# Variants of an antibody Fv against a beta/gamma crystallin

The target is a beta/gamma crystallin from Pseudonocardiaceae: MPFANTLKRASSSAITVGVLASATMLAATTPASAATGQLTVCSRGDYASYVEFPARGGMTTNIVHRGQCQKFTGFGSSTAVESINVYGIHSPSTFWVQSGKFRPSRGGNVITYGSSAHAWASMPQI

The starting Fv, numbered sequentially along each chain (H: heavy, L: light; target residues take no prefix), is: VH: QVQLVQSGAEVKKPGASVKVSCKASGYTFADYHMHWVRQAPGQGLEWMGYIFPIIDKTKYNEKFRGKATMTSDTSASTAYMELSSLRSDDTAVYYCAREGATDGYLDYWGQGTTVTVSS VL: DIVMTQSPSTLSASVGDRVTITCKASQDIDDALAWYQQKPGKAPKLLISDASTLESGVPSRFSGSGSGTEFTLTISSLQPDDFATYFCQQARIYPLTFGQGTKLEIK

Predicted starting complex, target first:
Amino acid sequence: MPFANTLKRASSSAITVGVLASATMLAATTPASAATGQLTVCSRGDYASYVEFPARGGMTTNIVHRGQCQKFTGFGSSTAVESINVYGIHSPSTFWVQSGKFRPSRGGNVITYGSSAHAWASMPQI
Amino acid sequence: QVQLVQSGAEVKKPGASVKVSCKASGYTFADYHMHWVRQAPGQGLEWMGYIFPIIDKTKYNEKFRGKATMTSDTSASTAYMELSSLRSDDTAVYYCAREGATDGYLDYWGQGTTVTVSS
Amino acid sequence: DIVMTQSPSTLSASVGDRVTITCKASQDIDDALAWYQQKPGKAPKLLISDASTLESGVPSRFSGSGSGTEFTLTISSLQPDDFATYFCQQARIYPLTFGQGTKLEIK
Repeated sequence: MPFANTLKRASSSAITVGVLASATMLAATTPASAATGQLTVCSRGDYASYVEFPARGGMTTNIVHRGQCQKFTGFGSSTAVESINVYGIHSPSTFWVQSGKFRPSRGGNVITYGSSAHAWASMPQI
Repeated sequence: QVQLVQSGAEVKKPGASVKVSCKASGYTFADYHMHWVRQAPGQGLEWMGYIFPIIDKTKYNEKFRGKATMTSDTSASTAYMELSSLRSDDTAVYYCAREGATDGYLDYWGQGTTVTVSS
Repeated sequence: DIVMTQSPSTLSASVGDRVTITCKASQDIDDALAWYQQKPGKAPKLLISDASTLESGVPSRFSGSGSGTEFTLTISSLQPDDFATYFCQQARIYPLTFGQGTKLEIK
């Protein structure tokens, strides 16, 4: 049973479910440490998520379901910063969560939060 | 186990259309990109595009825009590719292939569907 | 589009030989390279992802190396089952593109 946390900025703080991923590997799952060529994506909001890479021809990650983290590799070691777009899924439609930056040589994590109405994400350090 | 089973061989005349199917089993169909790759007789491999079934999103190689139409039926765990206005140089084997957890790598392939276009 | 160029186009070798197939990218693709094996009448099979990561069930005599624009596939001791055509493919940016293939034949 995945759990959802809030918020876009201050506004969605009102509806934070103090949800703890029960469970299974989900409850104990933490984002990986940053590593070259890697991006770990965690869905901690009440929605599944994926990340799009516009500079890679619009490549996207596969779906990261609610309460899960997944590590993606193969992004290389470039020190150039590229844009990323984080999307949530409110099936059958998608919604934009947040845009940010990614430096392949540093790697990092994306963690989504909140609900589809008040979604946000933490972005990798650059 | 992951398995992709494609529809059988097709023989078509120029100007016709063909719709190739790819039925997936052994994984959650909607969660993964499904790619299409063609191989003309004695030739290498050409990426045609993909469909991402959960959001019904497609991406086409520019070479095949207007030629290929990719769709899916999530309830049937099946991807489709329709080729329109067939010409003799559309004669090829057409593969469906799943993109694995890592972006851009095709970890499981269908057996291929031979489409022959002849007058 | 990134052009992938393999060499040689055809390679003749004997069982037990060490063989090397080269793949060159027209621009830097970091380590975003796959190797596939294809036997006649069969679909390609993914052998190696991320330039050097061996896929599950692939024999350890296969190895990949390289980054940037030059990559190699090595078979350390050729077996009868290894006679096939090998393709490289870049995964750095859409459109995905393949090398023209290297046919490995028995000598």

All structures here are computed models of the binder with its target, so every binding outcome is a prediction rather than a measurement.

1. The first trial combines H:I55Y in CDR-H2 with H:G100S in CDR-H3. H:I55 rests against the target strand residues Y50, I89 and T94, while the backbone of H:G100 hydrogen-bonds to N62. The pair scores below the starting design, which remains the baseline. The tyrosine keeps Y50 and T94 but loses I89, the serine only grazes N62, and H:H33 also loses its hydrogen bond to N62. A side chain at H:100 may crowd N62, or the ring may fit the strand surface poorly; the two effects cannot be separated.

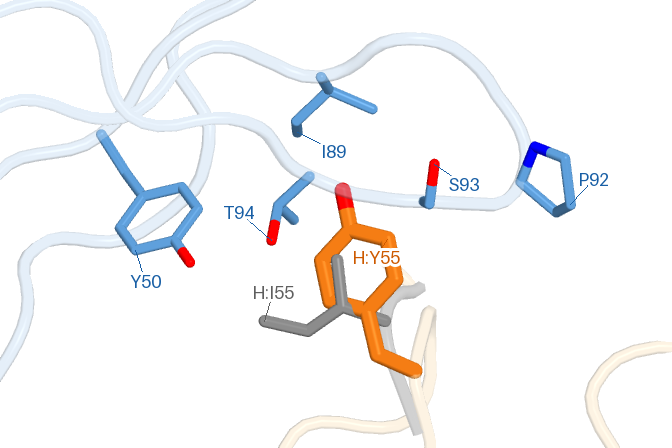
H:I55Y beside Y50, I89 and T94, with the old side chain in gray, the new one in orange and target residues in blue. Only one of the repeated predictions is pictured each time, with dashes for its possible hydrogen bonds; a bond that most other predictions lack is treated as absent in the text.

2. H:D31H replaces a CDR-H1 aspartate that lies against H65 and hydrogen-bonds to it. The change is predicted to be deleterious and is dropped. The histidine touches I63 and H65 and makes a backbone hydrogen bond with I63, but the bond to H65 is gone. One possible reading is that a second polar ring is a poorer partner for the target histidine than a carboxylate is.

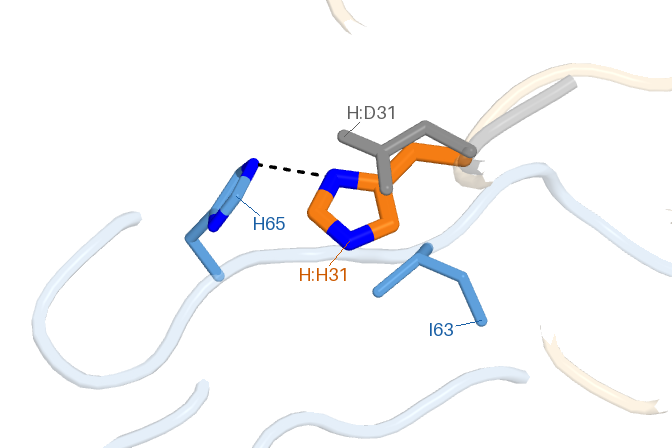
H:D31H with target residues I63 and H65.

3. H:I54V shortens by one carbon a CDR-H2 side chain that touches I63. The variant scores level with the baseline, so isoleucine stays. The valine contacts I89 instead, and trading one hydrophobic neighbor for another probably leaves a similar amount of surface buried.

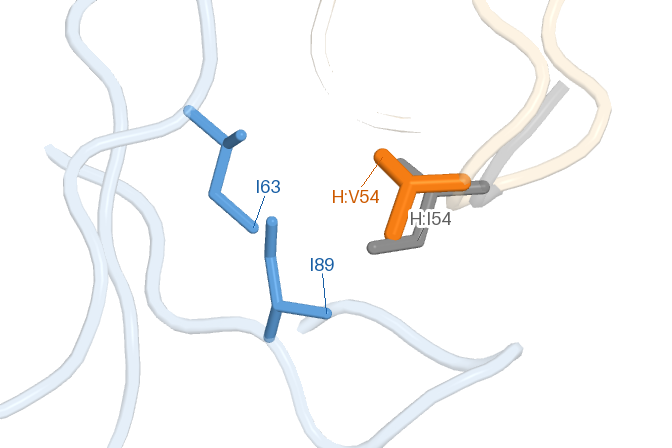
H:I54V with target residues I63 and I89.

4. H:H33R alters a CDR-H1 histidine that sits against T60 and hydrogen-bonds to both T60 and N62. The prediction is neutral, and the baseline stands. Arginine preserves bonds to both residues and adds others to the backbone of T60 and T61, while the binder shifts on the target. The added bonds may only offset the lost packing on T60 and the cost of ordering a long, flexible side chain.

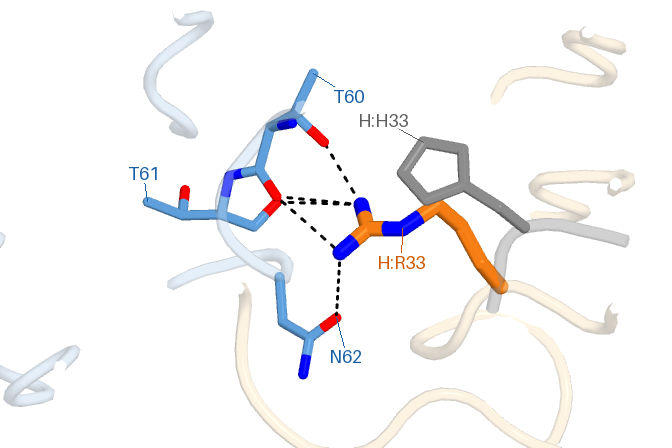
H:H33R with target residues T60, T61 and N62.

5. H:F52L puts leucine in place of a CDR-H2 ring that lies against N62 and I63. This variant scores far above the baseline and replaces it. The leucine touches only I63, but contacts appear elsewhere: H:H33 packs against N62, the backbone of H:E99 hydrogen-bonds to N62, and H:A101 pairs its backbone with that of T73. The phenylalanine may have acted as a wedge, with the smaller leucine letting the neighboring loops settle onto the target.

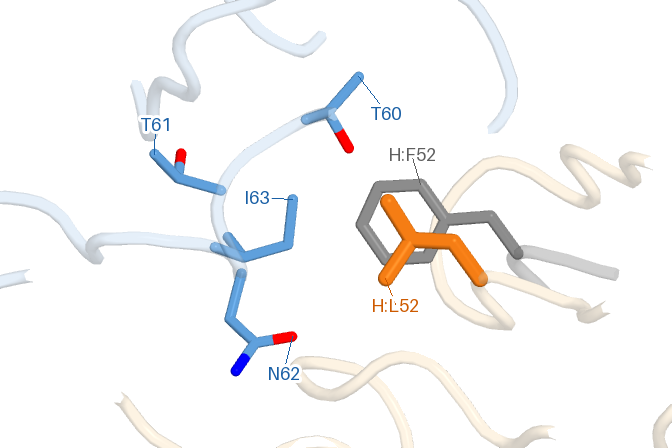
H:F52L beside the target segment from T60 to I63.

6. H:D103F changes a CDR-H3 aspartate that, in the new baseline, touches F75 and shares a backbone hydrogen bond with T73. It is predicted to be beneficial and is carried forward. Phenylalanine retains both interactions and also reaches F53, M59, T60 and T61. This largely nonpolar patch probably suits an aromatic ring better than a carboxylate, which is costly to strip of water.

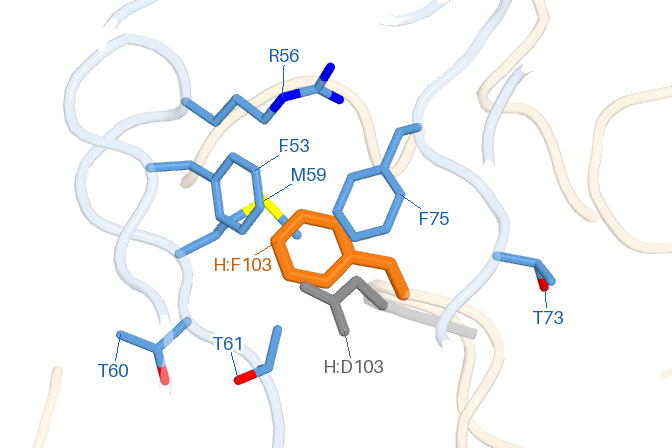
H:D103F among target residues F53, M59, T60, T61, T73 and F75.

7. H:L52Y substitutes tyrosine for the leucine that contacts I63. The result scores far below the baseline, and leucine is retained. The tyrosine lies against N62 and I63, as phenylalanine did, and adds a hydrogen bond to the I63 backbone. These extra contacts do not explain the loss, but together with trial 5 they suggest that an aromatic ring is too bulky beside N62.

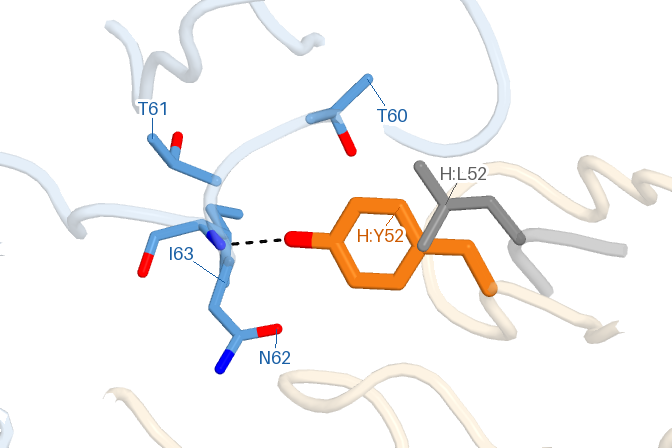
H:L52Y beside the target segment from T60 to I63.

8. L:Y94L changes a CDR-L3 tyrosine that runs along G57, G58 and M59 and pairs its backbone with that of R56. The change is predicted to be neutral and is not adopted. Leucine keeps the backbone bond and the contacts with G57 and M59, while H:K59 picks up G58. The ring therefore appears dispensable on this loop.

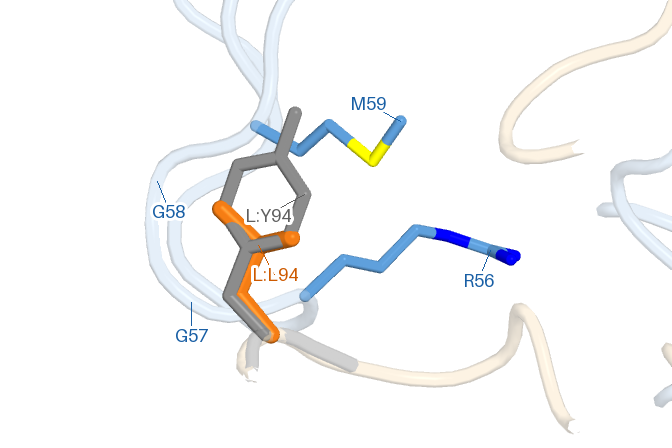
L:Y94L with target residues R56, G57, G58 and M59.

9. H:I55L moves the branch point of a side chain that now touches Y50, I89, P92 and T94. The two isomers score about the same, and the baseline keeps isoleucine. Leucine holds all of these neighbors except P92. Elsewhere, L:D31 gains a hydrogen bond to S77 and L:I93 reaches G57, while H:K59 loses its bond to G57 and L:Y94 loses contact with G57 and G58. Either aliphatic shape seems to cover the strand surface adequately, and the other shifts may cancel.

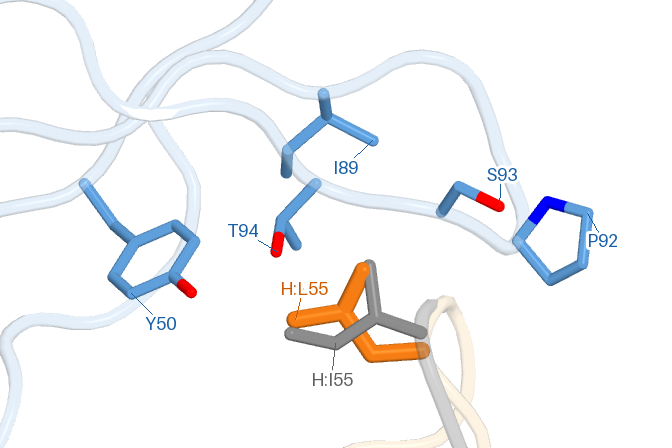
H:I55L with target residues Y50, I89, P92 and T94.

10. This trial pairs H:L52F with L:D30S in CDR-L1. In the baseline, the leucine touches I63 and the aspartate touches G76. Together the changes are predicted to be deleterious, and neither is kept. The serine hydrogen-bonds to the S77 backbone, and L:D31 and L:D50 gain contacts with G76 and G74, respectively. The phenylalanine again lies against N62 and I63, while H:H33 loses its bond to N62 and H:F103 loses T61. Trials 5 and 7 make the ring the likelier cause, although the effect of the serine alone is unknown.

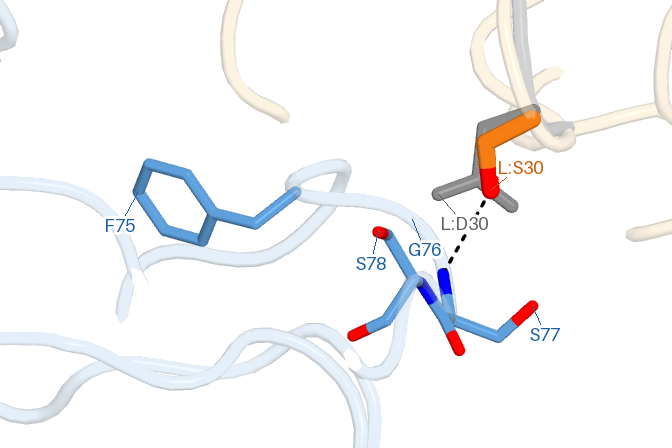
L:D30S with target residues F75, G76, S77 and S78.

11. H:D31L and H:A101N are made together. H:D31 at this stage touches I63 and H65, with a backbone hydrogen bond to the former and a side-chain bond to the latter; H:A101, in CDR-H3, contributes only its backbone bond with T73. The pair scores above the baseline, and both changes are carried forward. The asparagine keeps the T73 bond, adds hydrogen bonds to N62 and Q70, and rests against Q70 and F72. The leucine preserves the aspartate's contacts apart from the bond to H65. In the light chain, L:D31 gains a bond to S77 and L:Y94 loses G57. An amide bridging two polar target residues is a plausible source of the gain, as is nonpolar cover for I63, but neither change is tested alone.

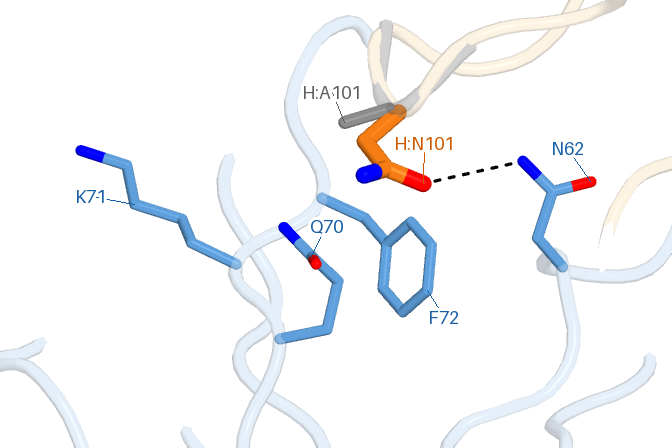
H:A101N with target residues N62, Q70, K71 and F72.

12. L:R92I and L:Y94N both alter CDR-L3. L:R92 holds its positive charge near that of R56, while L:Y94 touches G58 and M59 and bonds to the R56 backbone. The combination scores on a par with the baseline and is set aside. Isoleucine removes the like-charge pairing but hardly reaches R56 or M59; asparagine keeps the backbone bond and touches G57 and M59. The repulsion may be weak to begin with, or a gain at one position may mask a loss at the other.

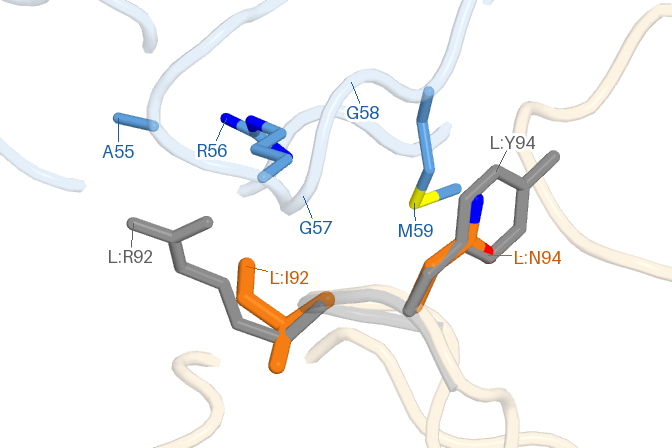
L:R92I and L:Y94N beside the target segment from A55 to M59.

13. L:Y94V places a small, branched side chain where tyrosine contacts G58 and M59 and pairs with the R56 backbone. The predicted effect is neutral, so tyrosine remains. Valine maintains the backbone bond and touches G57 and M59. Meanwhile H:F103 reaches R56, L:R92 bonds to the A55 backbone, and H:L31 loses H65. Every residue tried at L:94 makes the same backbone bond, which may be why the side chain matters so little.

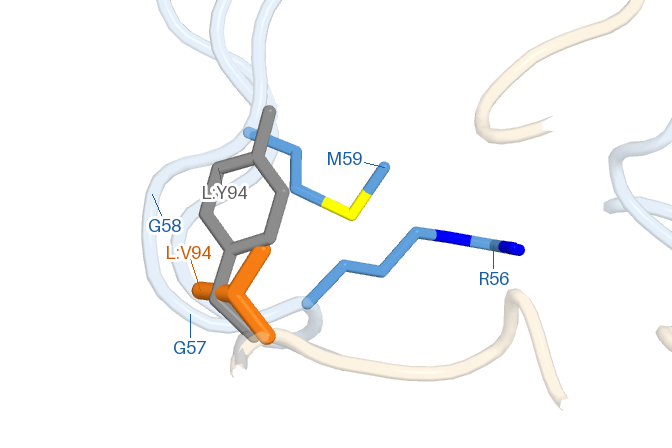
L:Y94V with target residues R56, G57, G58 and M59.

14. L:R92K exchanges the arginine near R56 for another basic residue. It scores neither clearly above nor below the baseline, which is unchanged. Lysine leaves a positive charge close to R56, and L:Y94 regains G57. A similar outcome is reasonable, since the electrostatics hardly differ.

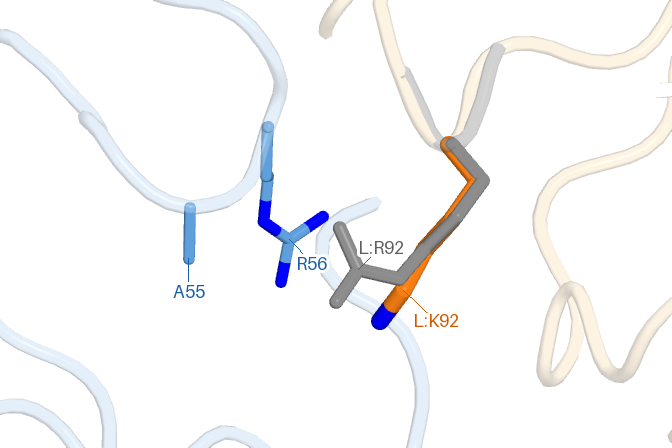
L:R92K with target residues A55 and R56.

The best design of the series carries H:D31L, H:F52L, H:A101N and H:D103F. It scores far above the starting design, and its interface is predicted with confidence. Its sequence is: VH: QVQLVQSGAEVKKPGASVKVSCKASGYTFALYHMHWVRQAPGQGLEWMGYILPIIDKTKYNEKFRGKATMTSDTSASTAYMELSSLRSDDTAVYYCAREGNTFGYLDYWGQGTTVTVSS VL: DIVMTQSPSTLSASVGDRVTITCKASQDIDDALAWYQQKPGKAPKLLISDASTLESGVPSRFSGSGSGTEFTLTISSLQPDDFATYFCQQARIYPLTFGQGTKLEIK

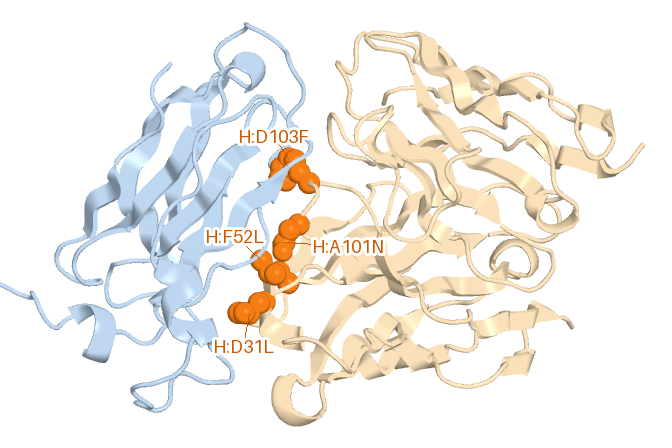
The final complex, with the target in pale blue, the binder in pale orange and the side chains that differ from the start as orange spheres.

The predictions favor a binder whose heavy chain fits closely around the target loop from T60 to I63 and pairs with the strand at T73. The clearest preferences are a compact aliphatic residue, leucine, at H:52 beside I63, and an aromatic one, phenylalanine, at H:103 against F53, M59 and F75. Between these hydrophobic contacts, N62 takes hydrogen bonds from H:H33, H:N101 and the backbones of H:E99 and H:G100. Asparagine at H:101 and leucine at H:31 are favored as a pair.

Other positions allow more freedom. H:54 and H:55 accept the similar aliphatic residues tried, H:33 accepts arginine, and L:94 tolerates varied side chains while its backbone pairs with R56. No variant at L:92 brings a predicted gain, despite the nearby like charge. The predictions argue most strongly against an aromatic ring at H:52, even one that adds contacts, and also disfavor histidine at H:31 and the combination of tyrosine at H:55 with serine at H:100.